# A nanobody against the FMN reductase RutF

The surface that this nanobody covered on the bacterial FMN reductase (NADH) RutF comprised two helical stretches, neighboring strands and the loops around them. It offered acidic side chains, exposed backbone groups and patches of nonpolar residues.

Target sequence: MPVSADNFKKALQLWVSGVAIVTTQSEKHGVRGMTVTAFSSVSAQPPQILVCINQSADTGENIDVSGAFAVNVLNAGQQADSNNFSGGSSQEERFANTVWEIGKFGTPMLSDSIMSLECKVVEKVAAGTHWIIIGEVMEAISRTGEPLLYYRGAYRQLDADV

Starting nanobody: EVQLLESGGGEVQPGGSLRLSCAASGFTVSSNTMSWYRQAPGKQREWVSTILNFGFLLYAESVKGRFTISRDNAKNTLYLQMSSLRAEDTAVYYCAKRLSGPSNNIEARFSWGQGTLVTVKP

Binding was never measured, and all structures and outcomes here were computed predictions. Residues are numbered sequentially along each chain, without an antibody scheme.

At the start, the binder's framework and CDR2 met the target helix spanning E92 to A96, and CDR2 also reached target V31, W100 and I102. CDR3 covered target G77 to D81, N97 to V99, and D112. Each design was made from the best one so far, called the baseline, and its mutations were kept only if it ranked better.

## S100T

Binder S100, in CDR3, only grazed target D112. Changing it to threonine was predicted to be neutral. The contact remained marginal, so the added methyl group apparently found nothing to engage.

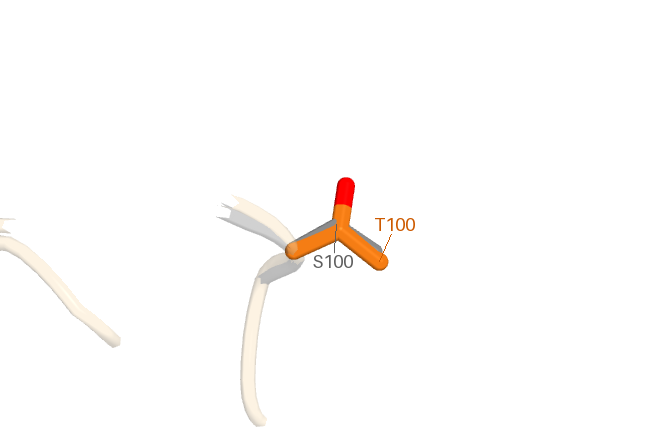
The S100T site, with the old side chain gray and the new one orange; target residues, blue in close-ups, are too distant to appear here. In every panel, a dashed line is a polar contact in that particular model; only those that persist from model to model count as bonds in the text.

## L99E+R109K

In CDR3, L99 lay at the edge of target V99, while R109 formed a salt bridge with target D81 and a hydrogen bond to the N97 backbone. With glutamate and lysine in their places, the design ranked worse. It could not be placed reliably on the target. Lysine may have failed to reproduce arginine's bridging, or glutamate may have suited the acidic surroundings poorly.

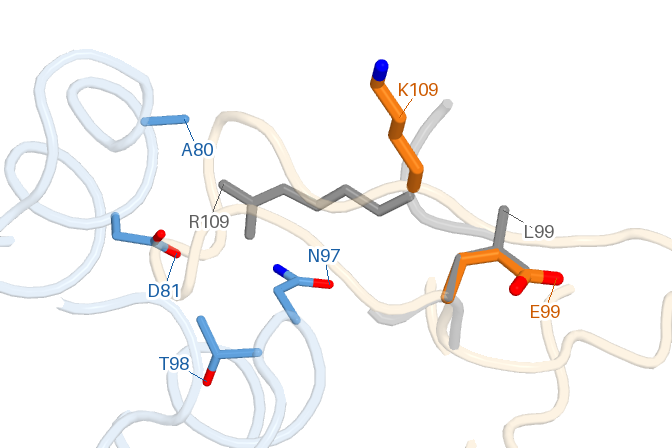
L99E+R109K overlaid on the baseline pose, with target A80, D81, N97 and T98.

## F54S+R98K

F54 in CDR2 rested on target W100 and I102. R98 in CDR3 lay along target N97 to V99, bonding to the N97 backbone and pairing with D112. Substituting serine and lysine was predicted to be severely damaging, and no dependable binding mode emerged. Loss of aromatic packing was a plausible cause, although the two effects could not be separated.

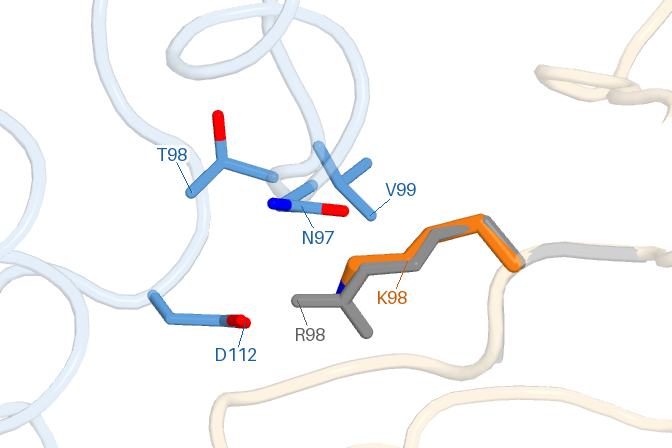
R98K overlaid on the baseline pose, beside target N97, T98, V99 and D112.

## T33F+T50V

Both binder threonines faced target A96, T33 loosely from CDR1 and T50 more closely from CDR2. Their replacement by phenylalanine and valine was computed to be highly unfavorable. The complex became uncertain, perhaps because the ring crowded the target or because both hydroxyl groups were gone.

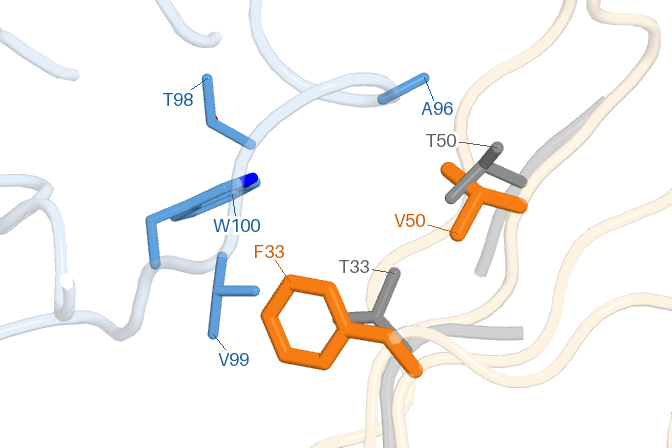
T33F+T50V near target A96, T98, V99 and W100.

## L58F+N104L

L58 in CDR2 sat against target E92, F95 and A96, and N104 in CDR3 hydrogen-bonded to the target backbone at Q79 and A80. The phenylalanine and leucine variant was expected to be a much weaker binder. Its orientation was unresolved, leaving crowding at the helix and lost backbone bonds as possible explanations.

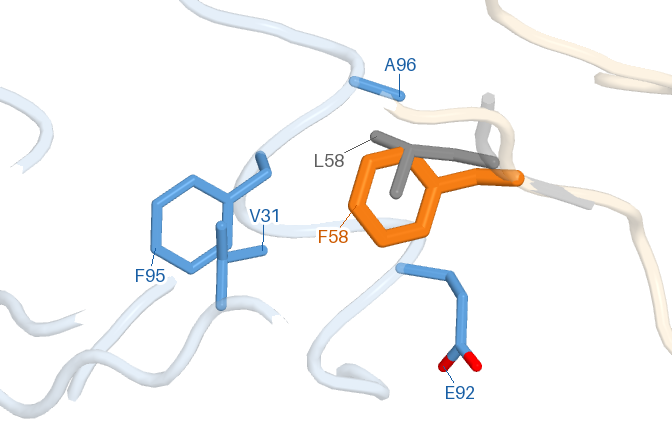
L58F among target V31, E92, F95 and A96.

## S31K+N53S

S31 in CDR1 had no stable partner, whereas N53 in CDR2 bonded to the backbone of target W100. Lysine and serine at these sites were predicted to be tolerated, without gain. Binder K31 remained free and S53 preserved the bond, suggesting that a smaller polar group could do the same job.

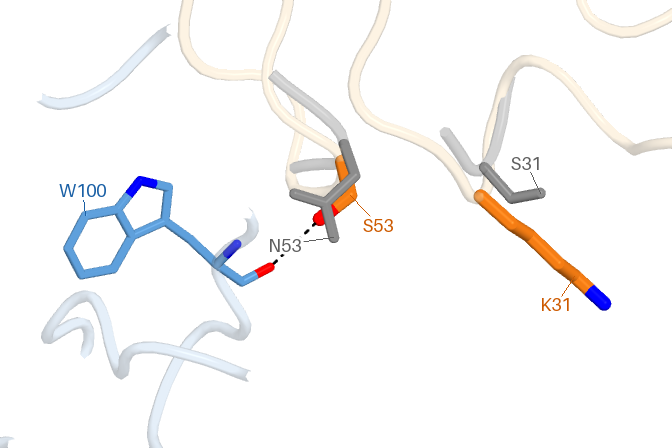
S31K+N53S with target W100.

## F56W+F110D

F56 in CDR2 contacted target G30 and V31, while F110 in CDR3 brushed target A96 and N97. Introducing tryptophan and aspartate left the ranking about the same. Binder W56 spread over target Q25, V31, I102 and P108, but D110 made no lasting contact. Elsewhere, binder S103 gained a bond to target D81, while binder Y37 and R98 lost theirs to target N97. Gains and losses may have cancelled.

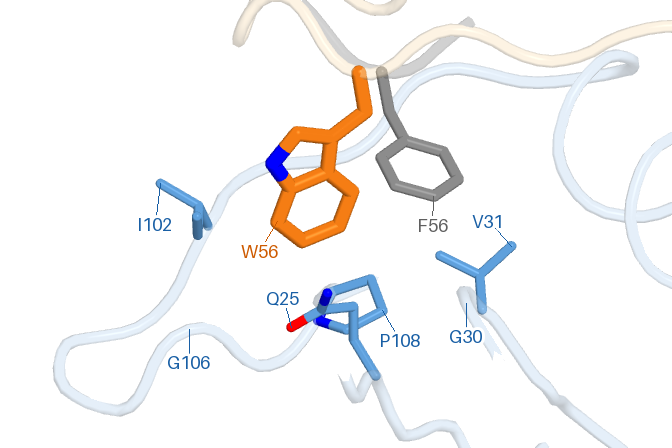
F56W with target Q25, G30, V31, I102 and P108.

## F56M

Binder F56, over target G30 and V31, was next changed alone to methionine. The mutation was predicted to be beneficial and entered the baseline. M56 packed against target Q25 and V31, and binder L52 gained contact with target W100. A flexible nonpolar chain probably let CDR2 settle better than a rigid ring did.

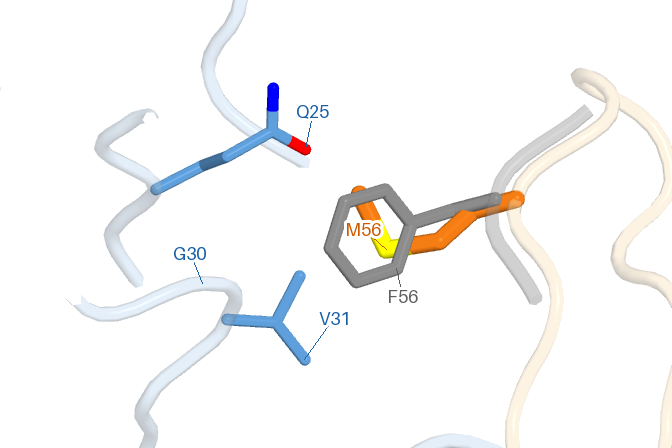
F56M beside target Q25, G30 and V31.

## F54L+F110N

Leucine replaced binder F54, which covered target W100 and I102, and asparagine replaced binder F110, which skimmed target A96 and N97. This design ranked far worse and had no well-defined placement. Leucine may have been a poor substitute for a flat ring on the target strand, though F110N could have contributed.

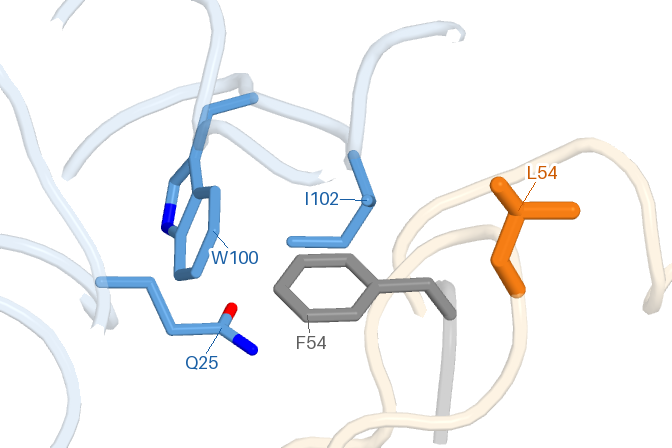
F54L near target Q25, W100 and I102.

## T33Q+R98V

Binder T33 scarcely reached target A96 and T98, while binder R98 engaged the target's N97 backbone, V99 and D112. Glutamine and valine at these positions were predicted to be strongly advantageous, and both were carried forward. Q33 hydrogen-bonded to the target backbone at A96 and T98. Binder V98 kept the packing on target V99 but gave up the backbone bond and salt bridge. Glutamine's longer polar reach may have outweighed those losses, but neither mutation was tested alone.

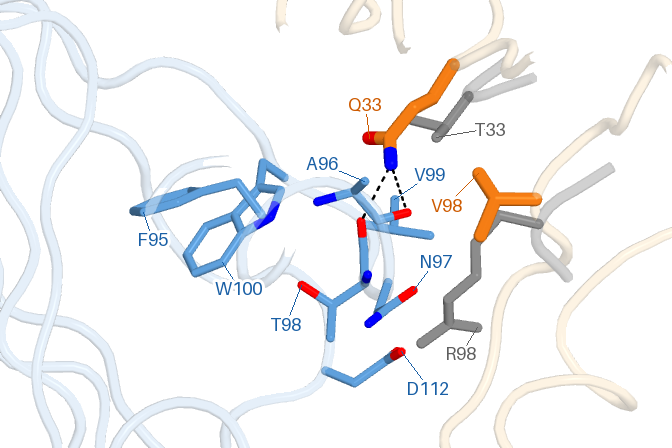
T33Q+R98V with target F95 through W100 and D112.

## F54I+F110N

In this baseline, binder F54 lay on target E101 and I102, and binder F110 on target N97. The change to isoleucine and asparagine was predicted to be deleterious. I54 retained only target I102, N110 had no steady partner, and binder P102 lost its packing on target Q78 and D112. New hydrogen bonds elsewhere apparently did not repay the reduced packing.

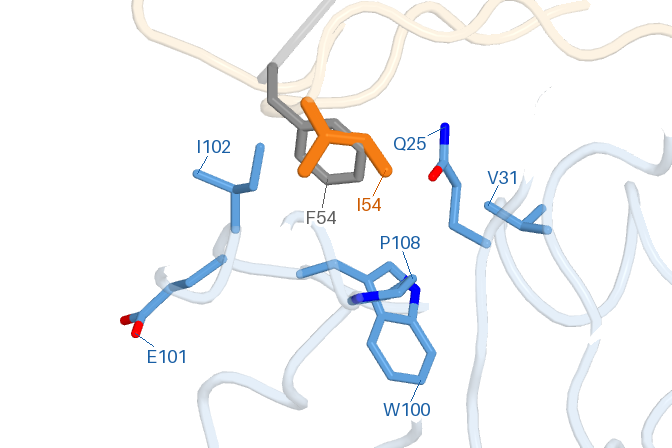
F54I with target V31, W100, E101 and I102.

## N104M

Binder N104 bonded to the backbone of target A80. Methionine here was predicted to be neutral, even though it made only glancing contact with that alanine. The hydrogen bond therefore seemed to contribute little.

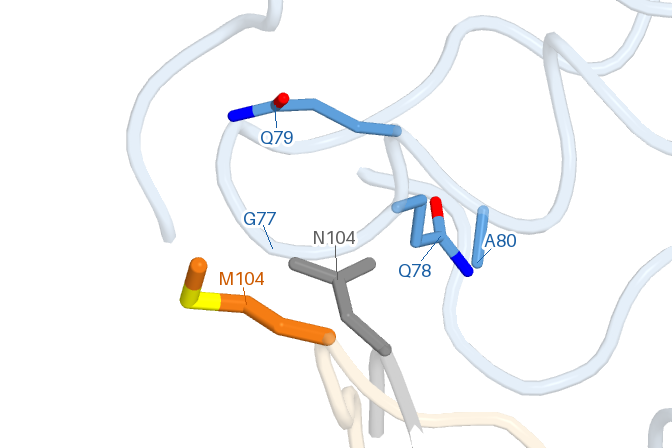
N104M beside target G77 through A80.

## M56L

Binder M56, which leaned on target Q25 and V31, became leucine. The design ranked level with the baseline, so methionine stayed. L56 touched the same residues more lightly, suggesting that a moderate aliphatic chain mattered more than close packing.

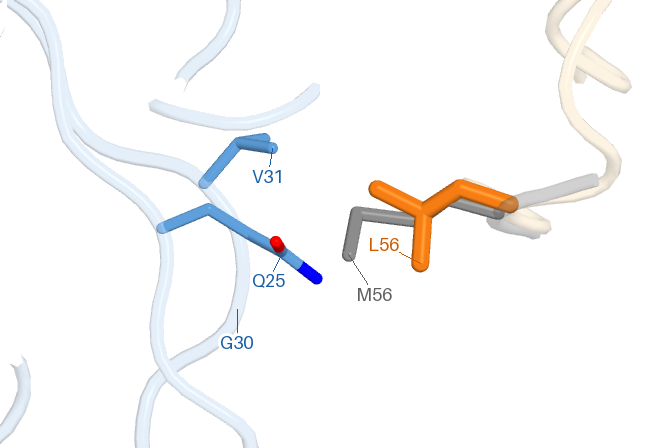
M56L near target Q25, G30 and V31.

## L52D+S103N

L52 in CDR2 bordered target F95 and W100, and S103 in CDR3 just reached target A80. Aspartate and asparagine were computed to be very unfavorable, and no reliable complex resulted. Burying a charge beside aromatic residues was a likely cost, although S103N was not ruled out.

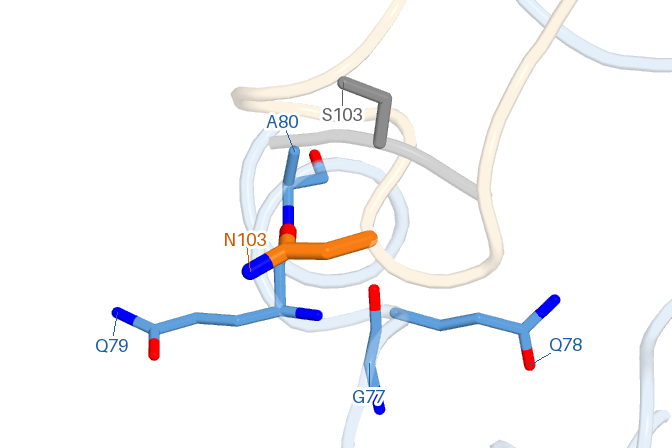
S103N overlaid on the baseline pose, with target G77 through A80.

## L52M

Methionine was then tried at binder L52, on the fringe of target F95 and W100. It was predicted to be tolerated but was not retained. M52 packed on target W100, while binder T50 lost contact with target A96. The site seemed to accept either nonpolar chain.

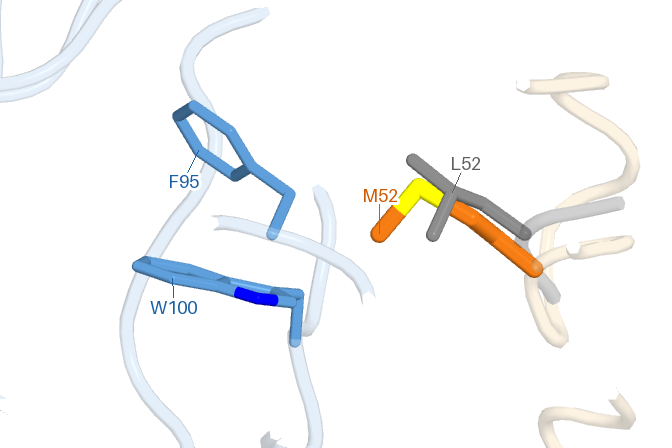
L52M with target F95 and W100.

## L58Y

Binder L58 rested against target E92. With tyrosine there, the nanobody was expected to be a far weaker binder. The ring reached target V31 as well, but target E92 lost its bond to the binder's Y59 backbone and its salt bridge with binder K64. Together with the earlier design containing L58F, this suggested that an aromatic ring was too bulky here.

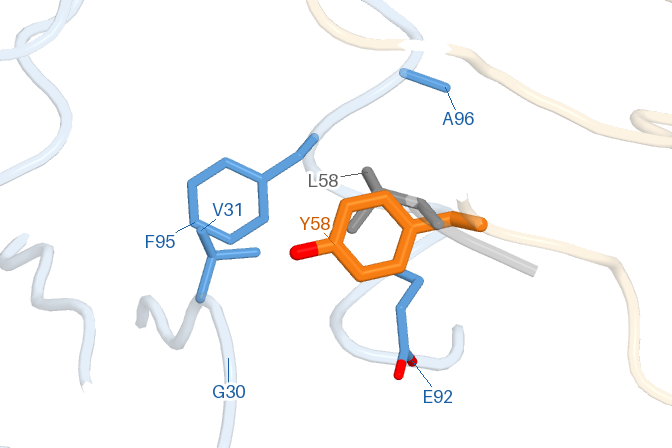
L58Y among target V31, E92, F95 and A96.

## V98T+S100Y

Binder V98 packed against target V99, and binder S100 hardly touched target V99 and D112. Threonine and tyrosine together ranked better and joined the baseline. Binder T98 contacted target T98 and V99, while Y100 covered target V99 and S111 and hydrogen-bonded to E101. Binder N53 also gained a bond to that glutamate. Tyrosine plausibly spanned a gap that serine and threonine could not, though its share of the gain was not isolated.

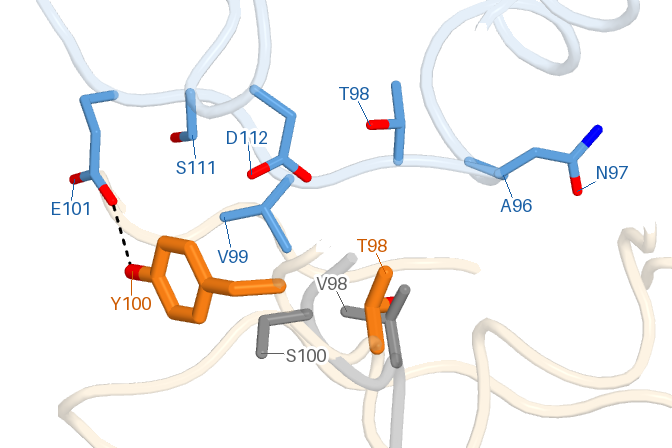
V98T+S100Y with target T98, V99, E101, S111 and D112.

## T50I+I106N

Binder T50 now barely met target A96, and I106 in CDR3 lay against target A80 and N97. Isoleucine and asparagine in their places were predicted to be highly deleterious. I50 packed on target A96, and N106 bonded to target N84 while still touching N97. However, binder Q33, Y100 and N104 lost bonds to target A96, E101 and A76, respectively. The local gains may have displaced the surrounding interface.

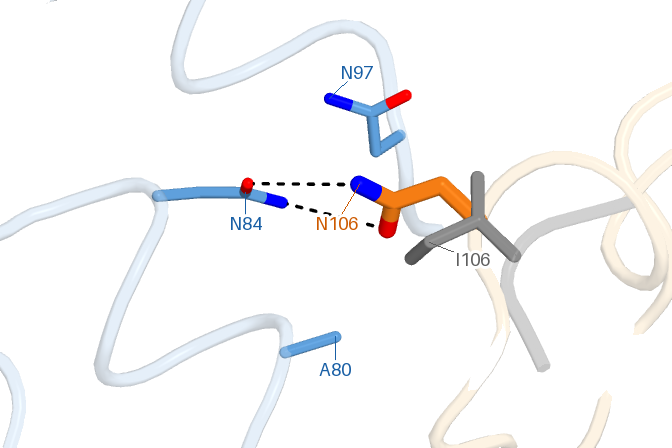
I106N near target A80, N84 and N97.

## T33Q+F56M+R98T+S100Y

The best design carried these four mutations relative to the start. It ranked far better than the starting nanobody, and its interface was predicted with confidence.

Final sequence: EVQLLESGGGEVQPGGSLRLSCAASGFTVSSNQMSWYRQAPGKQREWVSTILNFGMLLYAESVKGRFTISRDNAKNTLYLQMSSLRAEDTAVYYCAKTLYGPSNNIEARFSWGQGTLVTVKP

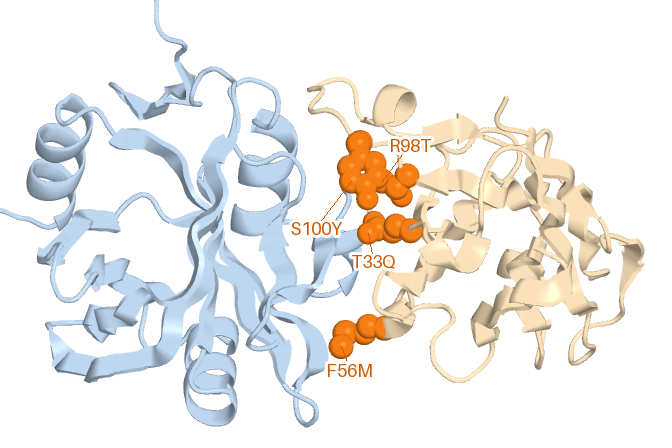
The final complex, with the target pale blue, the binder pale orange and the mutated side chains as orange spheres.

## What the predictions favored on RutF

The predictions favored polar groups that reached the target's exposed backbone, flanked by well-fitted packing. Binder Q33 bonded to the target backbone at F95, A96, T98 and W100. Nearby, the preferred binder had phenylalanine at 54 over target W100 to I102, methionine or leucine at 56, a small branched residue at 98, and tyrosine at 100 reaching target E101. Binder W47, L58, Y59 and K64 held target E92, while binder Y37 and R109 bonded to target N97, with R109 also pairing with target D81. Binder positions 31, 53 and 104 accepted some change.

The clearest thing to avoid was an aromatic ring at binder position 58. Paired mutations also argued, less directly, against replacing F54 or R109, placing a charge at 52 or a ring at 33, and making 50 more hydrophobic or 106 polar. Added contacts were no guarantee of a better prediction, especially when existing hydrogen bonds and salt bridges were lost in exchange.